# Fitting a helical minibinder to a DNA gyrase inhibitor

The binder covered a surface of a Bacillaceae DNA gyrase inhibitor where helices and loops flank a stretch of strands, mixing nonpolar side chains with charged ones.

Target sequence: MPAARIAYVRHVGPYGMGNIEAMRRIKEWGRENGLMQGVGVIVGLSHDDPETTRSEHCRYDAGIVIPEGVLLDDQVSEGVLLPGRYAIYEIEHTAEAIGTAWGMIFLDLKRDGILVDMDRPALERYSEEKIERHLCEICVPVK

Starting binder, 68 residues: NSEAYKQVLIVAKQVIGLVVDDNPALEDIEYLIDKASSYYEEFKDSPLLQKMLKQSKEVLEEMRREKQ

All structures were computed, as was each verdict on whether binding rose, fell or held; nothing was measured. Each mutant was built on the baseline, the best design at that point, and compared with it.

## V20A

Binder V20, in helix 1, lay against target M23 and Y126, its backbone hydrogen-bonded to K27. Given V20A, the mutant was expected to fall short of the baseline in binding. It had no reliable pose, perhaps because alanine left that nonpolar patch underfilled.

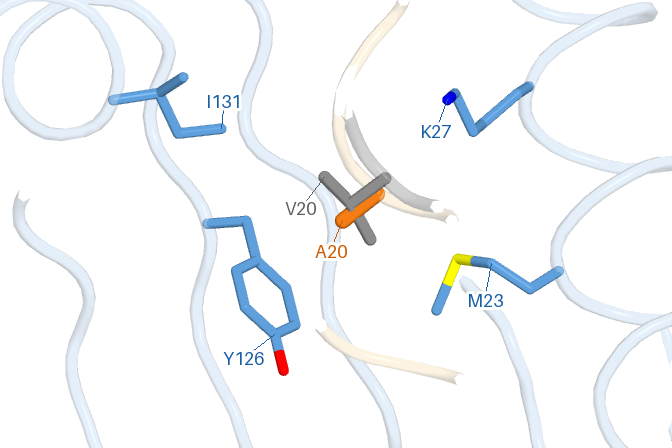
V20A, with the old side chain gray, the new one orange, and target M23, K27, Y126 and I131 blue. These views use one predicted model apiece and draw its polar contacts as dashes; a bond that most other predictions lack is treated as absent in the text.

## Y31F

Binder Y31, in helix 2, had no consistent target contact. Y31F was predicted to be about neutral for affinity. Phenylalanine found no partner either, suggesting that the hydroxyl mattered little here.

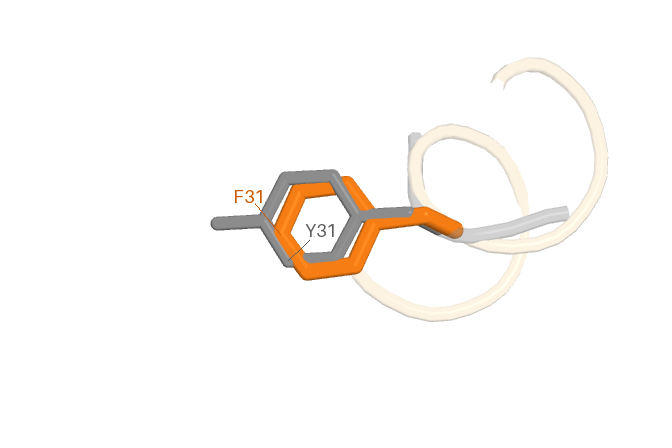
Y31F, with no target residue near enough to draw.

## L9F and G17A

In helix 1, L9 rested on target Y15 and P50, and the G17 backbone hydrogen-bonded to target H93. With both edits in, modelled affinity was lower. The mutant could not be placed with confidence, and neither edit could be blamed alone.

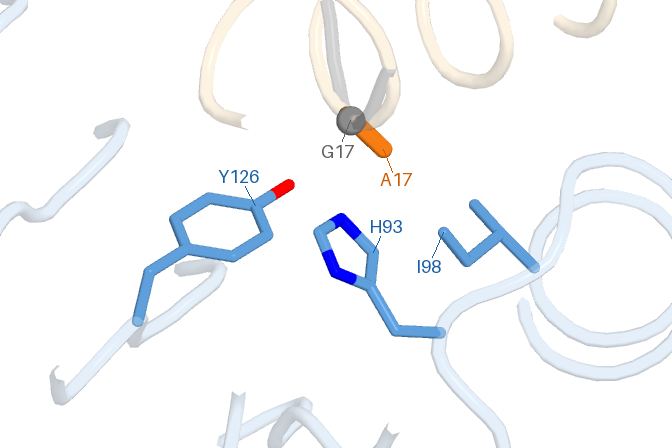
G17A beside target H93, I98 and Y126.

## K6L

Binder K6, in helix 1, formed a salt bridge with target E51. According to the prediction, K6L bound much like the baseline. Leucine gave up the bridge and gained nothing, so that charge pair probably contributed little.

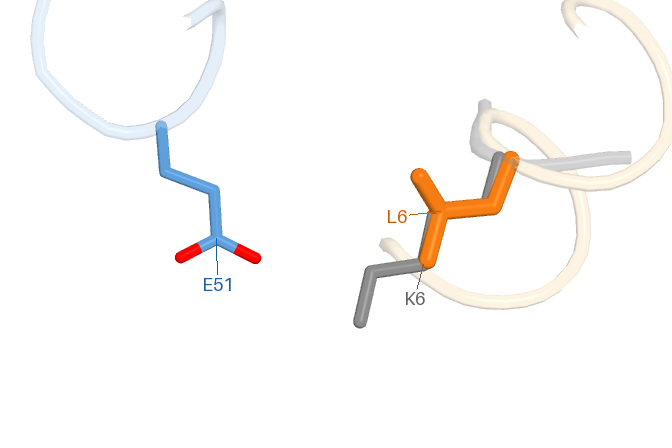
K6L beside target E51.

## I16F

Binder I16 nestled among target N19, I20 and M23. Following I16F, computed binding was severely impaired. No trustworthy pose emerged; the rigid ring may have been too large for a space that suited isoleucine.

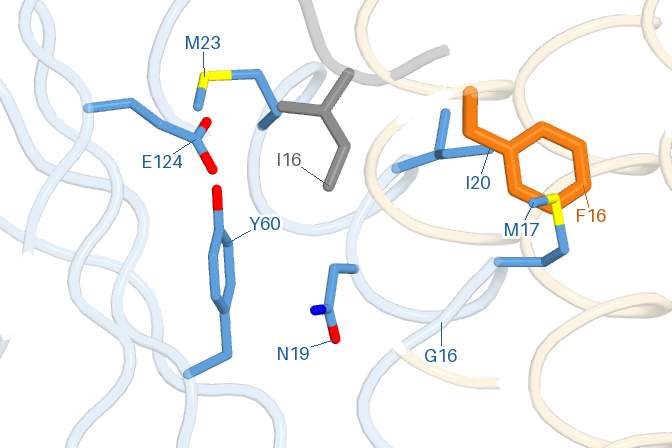
I16F laid onto the earlier pose, among target residues including N19, I20, M23 and Y60.

## K6R and M52A

Binder K6 paired with target E51, while M52, in helix 3, covered target P14 and G18. This mutant was expected to roughly equal the baseline in binding. Arginine did not keep the bridge, and alanine only grazed target M17 and G18, so neither original side chain seemed essential.

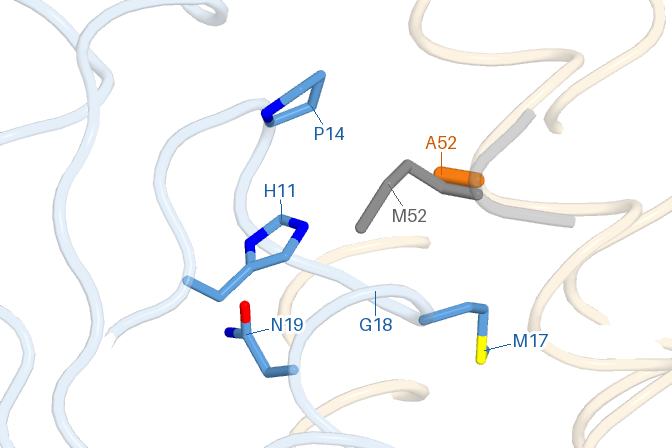
M52A near target P14, M17 and G18.

## L48Y

Binder L48, in helix 3, touched target P14 and E56. The calculation classed L48Y as essentially affinity-neutral. Tyrosine kept both neighbours, its ring apparently adding little, while binder K6 lost its salt bridge.

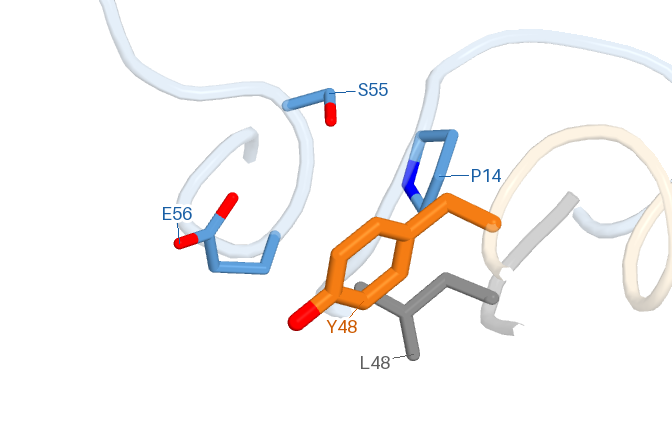
L48Y beside target P14, S55 and E56.

## K6Y and I10Y

Binder K6 reached target E51, and I10 sat over target G99. Once both were tyrosines, predicted affinity was far lower. The pose was uncertain. Packing over glycine brings a side chain close to the backbone, so crowding at position 10 was plausible, though not tested alone.

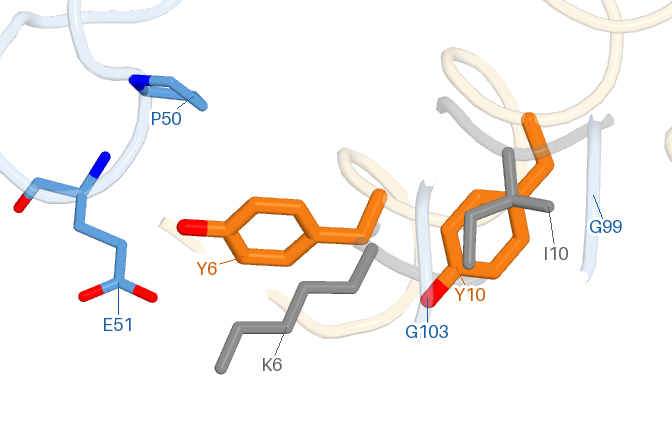
I10Y and K6Y laid onto the earlier pose, with target P50, E51, G99 and G103.

## L32Q and S56E

L32, in helix 2, brushed target A95; S56, in helix 3, touched target M17 and hydrogen-bonded to its backbone. The mutant was predicted to bind worse than the baseline, still the starting design. It had no dependable pose. Either polar side chain might have been costly to bury near nonpolar surface.

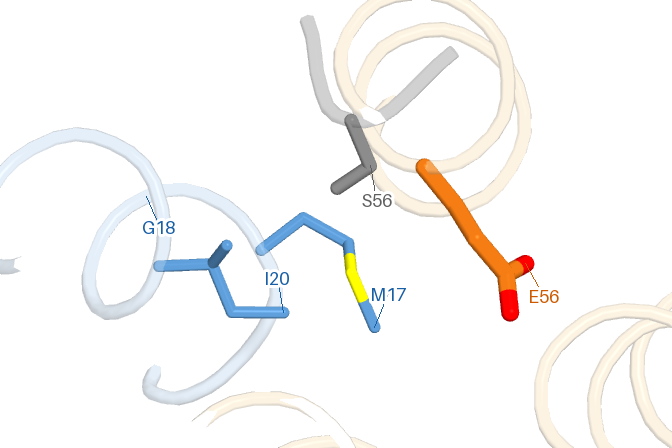
S56E beside target M17, G18 and I20.

## G17Y and S56F

Binder G17 offered only a backbone hydrogen bond to target H93, and S56 held target M17. Following these edits, modelled binding improved greatly, and the mutant became the baseline.

Y17 packed against target H93, T94, A95, I98 and Y126, and hydrogen-bonded to the backbones of the first two. F56 traded the serine's contacts for packing against target G16 and I20. Both rings probably buried more surface, with tyrosine also satisfying polar groups, but this mutant could not apportion the gain.

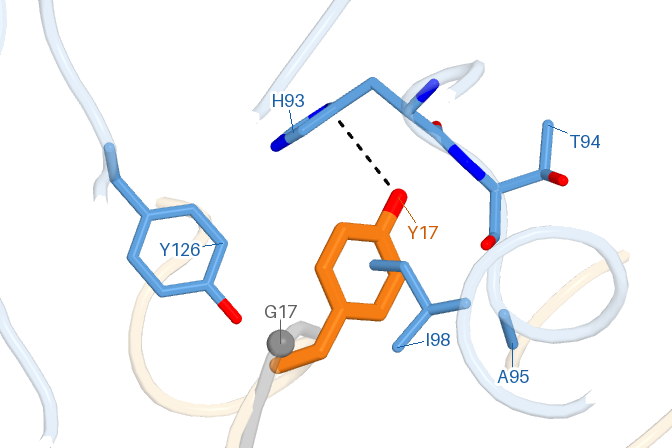
G17Y among target H93, T94, A95, I98 and Y126.

## V15Y

Binder V15 leaned on target I20. Given V15Y, the mutant was expected to fall far short of the new baseline in binding. No convincing pose was found; a site suited to compact valine may have lacked room for tyrosine.

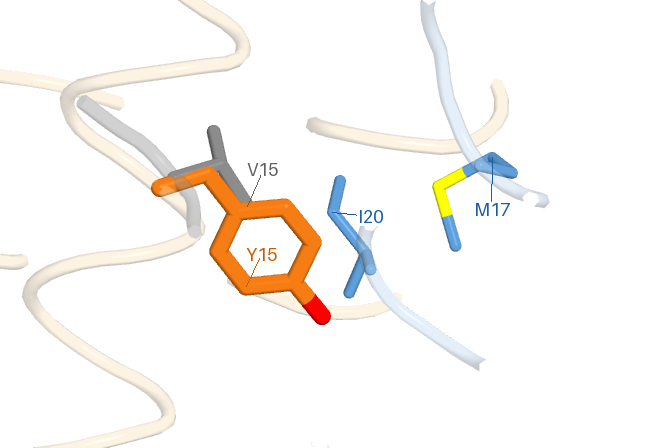
V15Y beside target M17 and I20.

## Y5S

Binder Y5, early in helix 1, lay on target P50. Y5S was computed to reduce affinity. Serine made no lasting contact; binder L9 also left P50, and binder K13 lost its hydrogen bond to target S46. Despite some new contacts elsewhere, this end of the helix may have loosened.

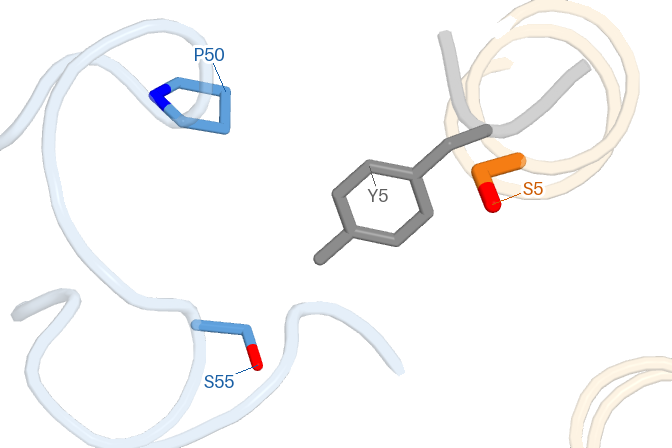
Y5S beside target P50 and S55.

## K6R and Y17G

Binder K6 paired with target E51, and Y17 occupied the site between target H93 and Y126. With these edits in, predicted affinity dropped sharply. Arginine lost the bridge, and glycine kept only a backbone hydrogen bond to H93. Since an earlier mutant had tolerated K6R, losing the tyrosine was the likelier cause.

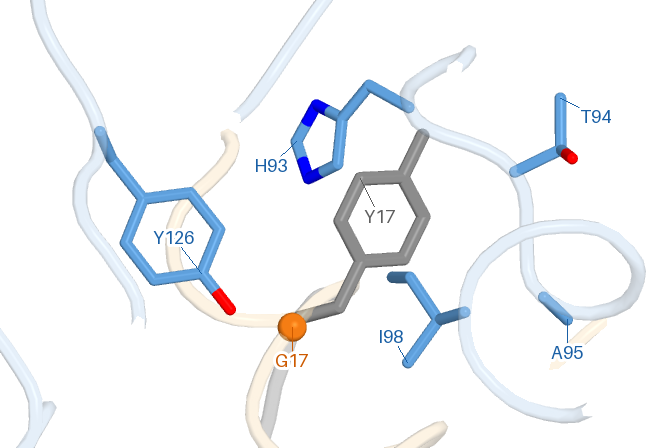
Y17G among target H93, T94, A95, I98 and Y126.

## Y5N

This edit again replaced the binder ring lying on target P50. According to the prediction, the mutant bound about as well as the baseline. Asparagine lost that contact too, but the other contacts held. Losing the ring therefore could not alone explain Y5S, where the wider rearrangement may have mattered.

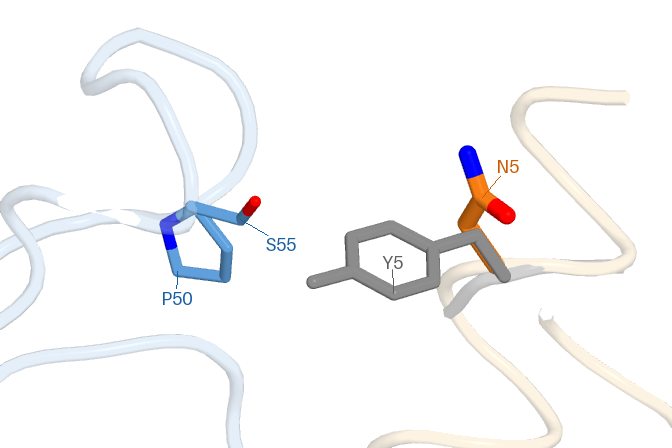
Y5N beside target P50 and S55.

## A12M

Binder A12, midway along helix 1, had no persistent target contact in this baseline. Following A12M, computed binding improved greatly, and the edit joined the baseline.

Methionine reached target Y15, G16 and N19, its long, flexible chain probably filling space that alanine left empty. Binder S2 gained a hydrogen bond to target E51, and F56 picked up target M17. The L9 and K13 contacts lost with Y5S disappeared here too, so neither seemed indispensable.

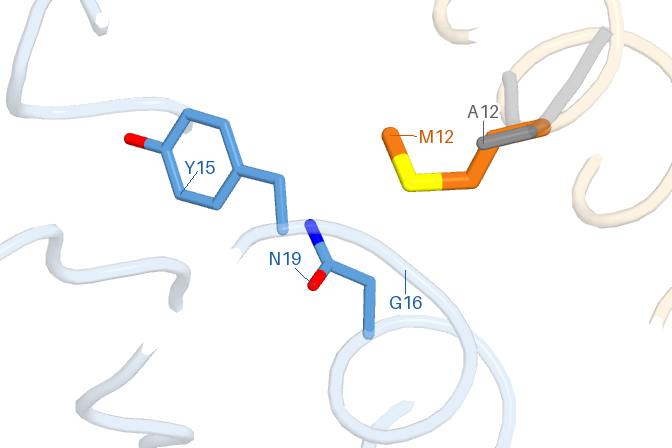
A12M beside target Y15, G16 and N19.

## F56L

Binder F56 now spanned target G16, M17 and I20. F56L was predicted to cut affinity severely. Leucine merely skimmed M17 and I20, suggesting that being nonpolar was not enough and that the ring's breadth mattered.

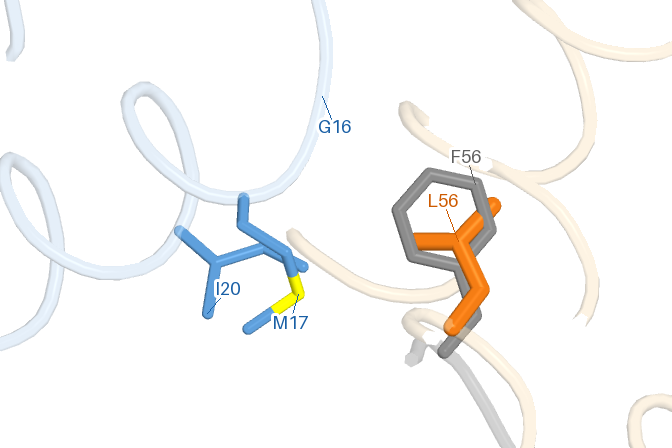
F56L beside target G16, M17 and I20.

## V20A on the updated baseline

Binder V20 now contacted target I42 as well as M23, Y126 and K27. Once alanine replaced it, modelled affinity was far lower. A20 touched target M23, R24 and K27 but missed I42 and Y126, and binder V19 lost its backbone hydrogen bond to K27. Valine's branches were probably needed to reach the strands.

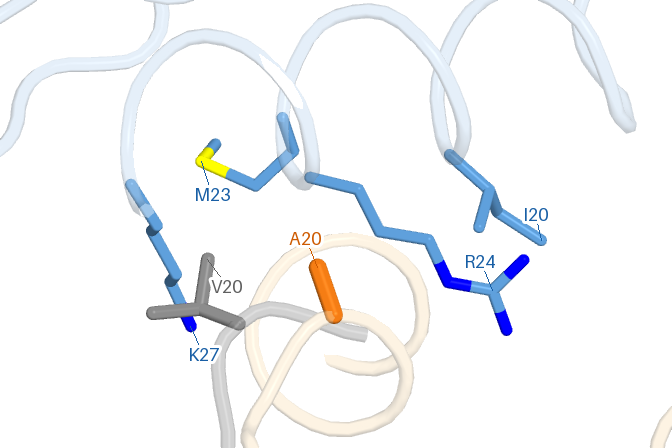
V20A, with the old binder laid onto the new pose, beside target I20, M23, R24 and K27.

## The design with A12M, G17Y and S56F

The best design carried these three edits. It had a confidently modelled interface and was predicted to bind far better than the start.

Final sequence: NSEAYKQVLIVMKQVIYLVVDDNPALEDIEYLIDKASSYYEEFKDSPLLQKMLKQFKEVLEEMRREKQ

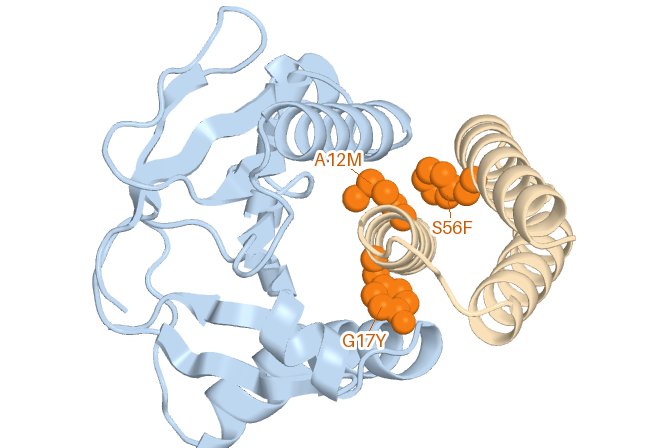
The whole final complex, target pale blue and binder pale orange, with side chains that differ from the start as orange spheres.

## What this target wants from a binder

The predictions favored an interface carried by helix 1, with side chains sized to their sites: methionine at 12 against target Y15, G16 and N19; tyrosine at 17 to pack and hydrogen-bond around target H93 and T94; and branched aliphatic residues at 15, 16 and 20. On helix 3, they favored phenylalanine at 56 over target G16, M17 and I20.

They disfavored rings at binder positions 15 and 16, alanine at 20, leucine at 56 and serine at 5. The pairs L9F/G17A, K6Y/I10Y and L32Q/S56E also fared poorly. Positions 31, 48 and 52 tolerated the edits tried, and the salt bridge from position 6 seemed to matter much less than well-fitted packing.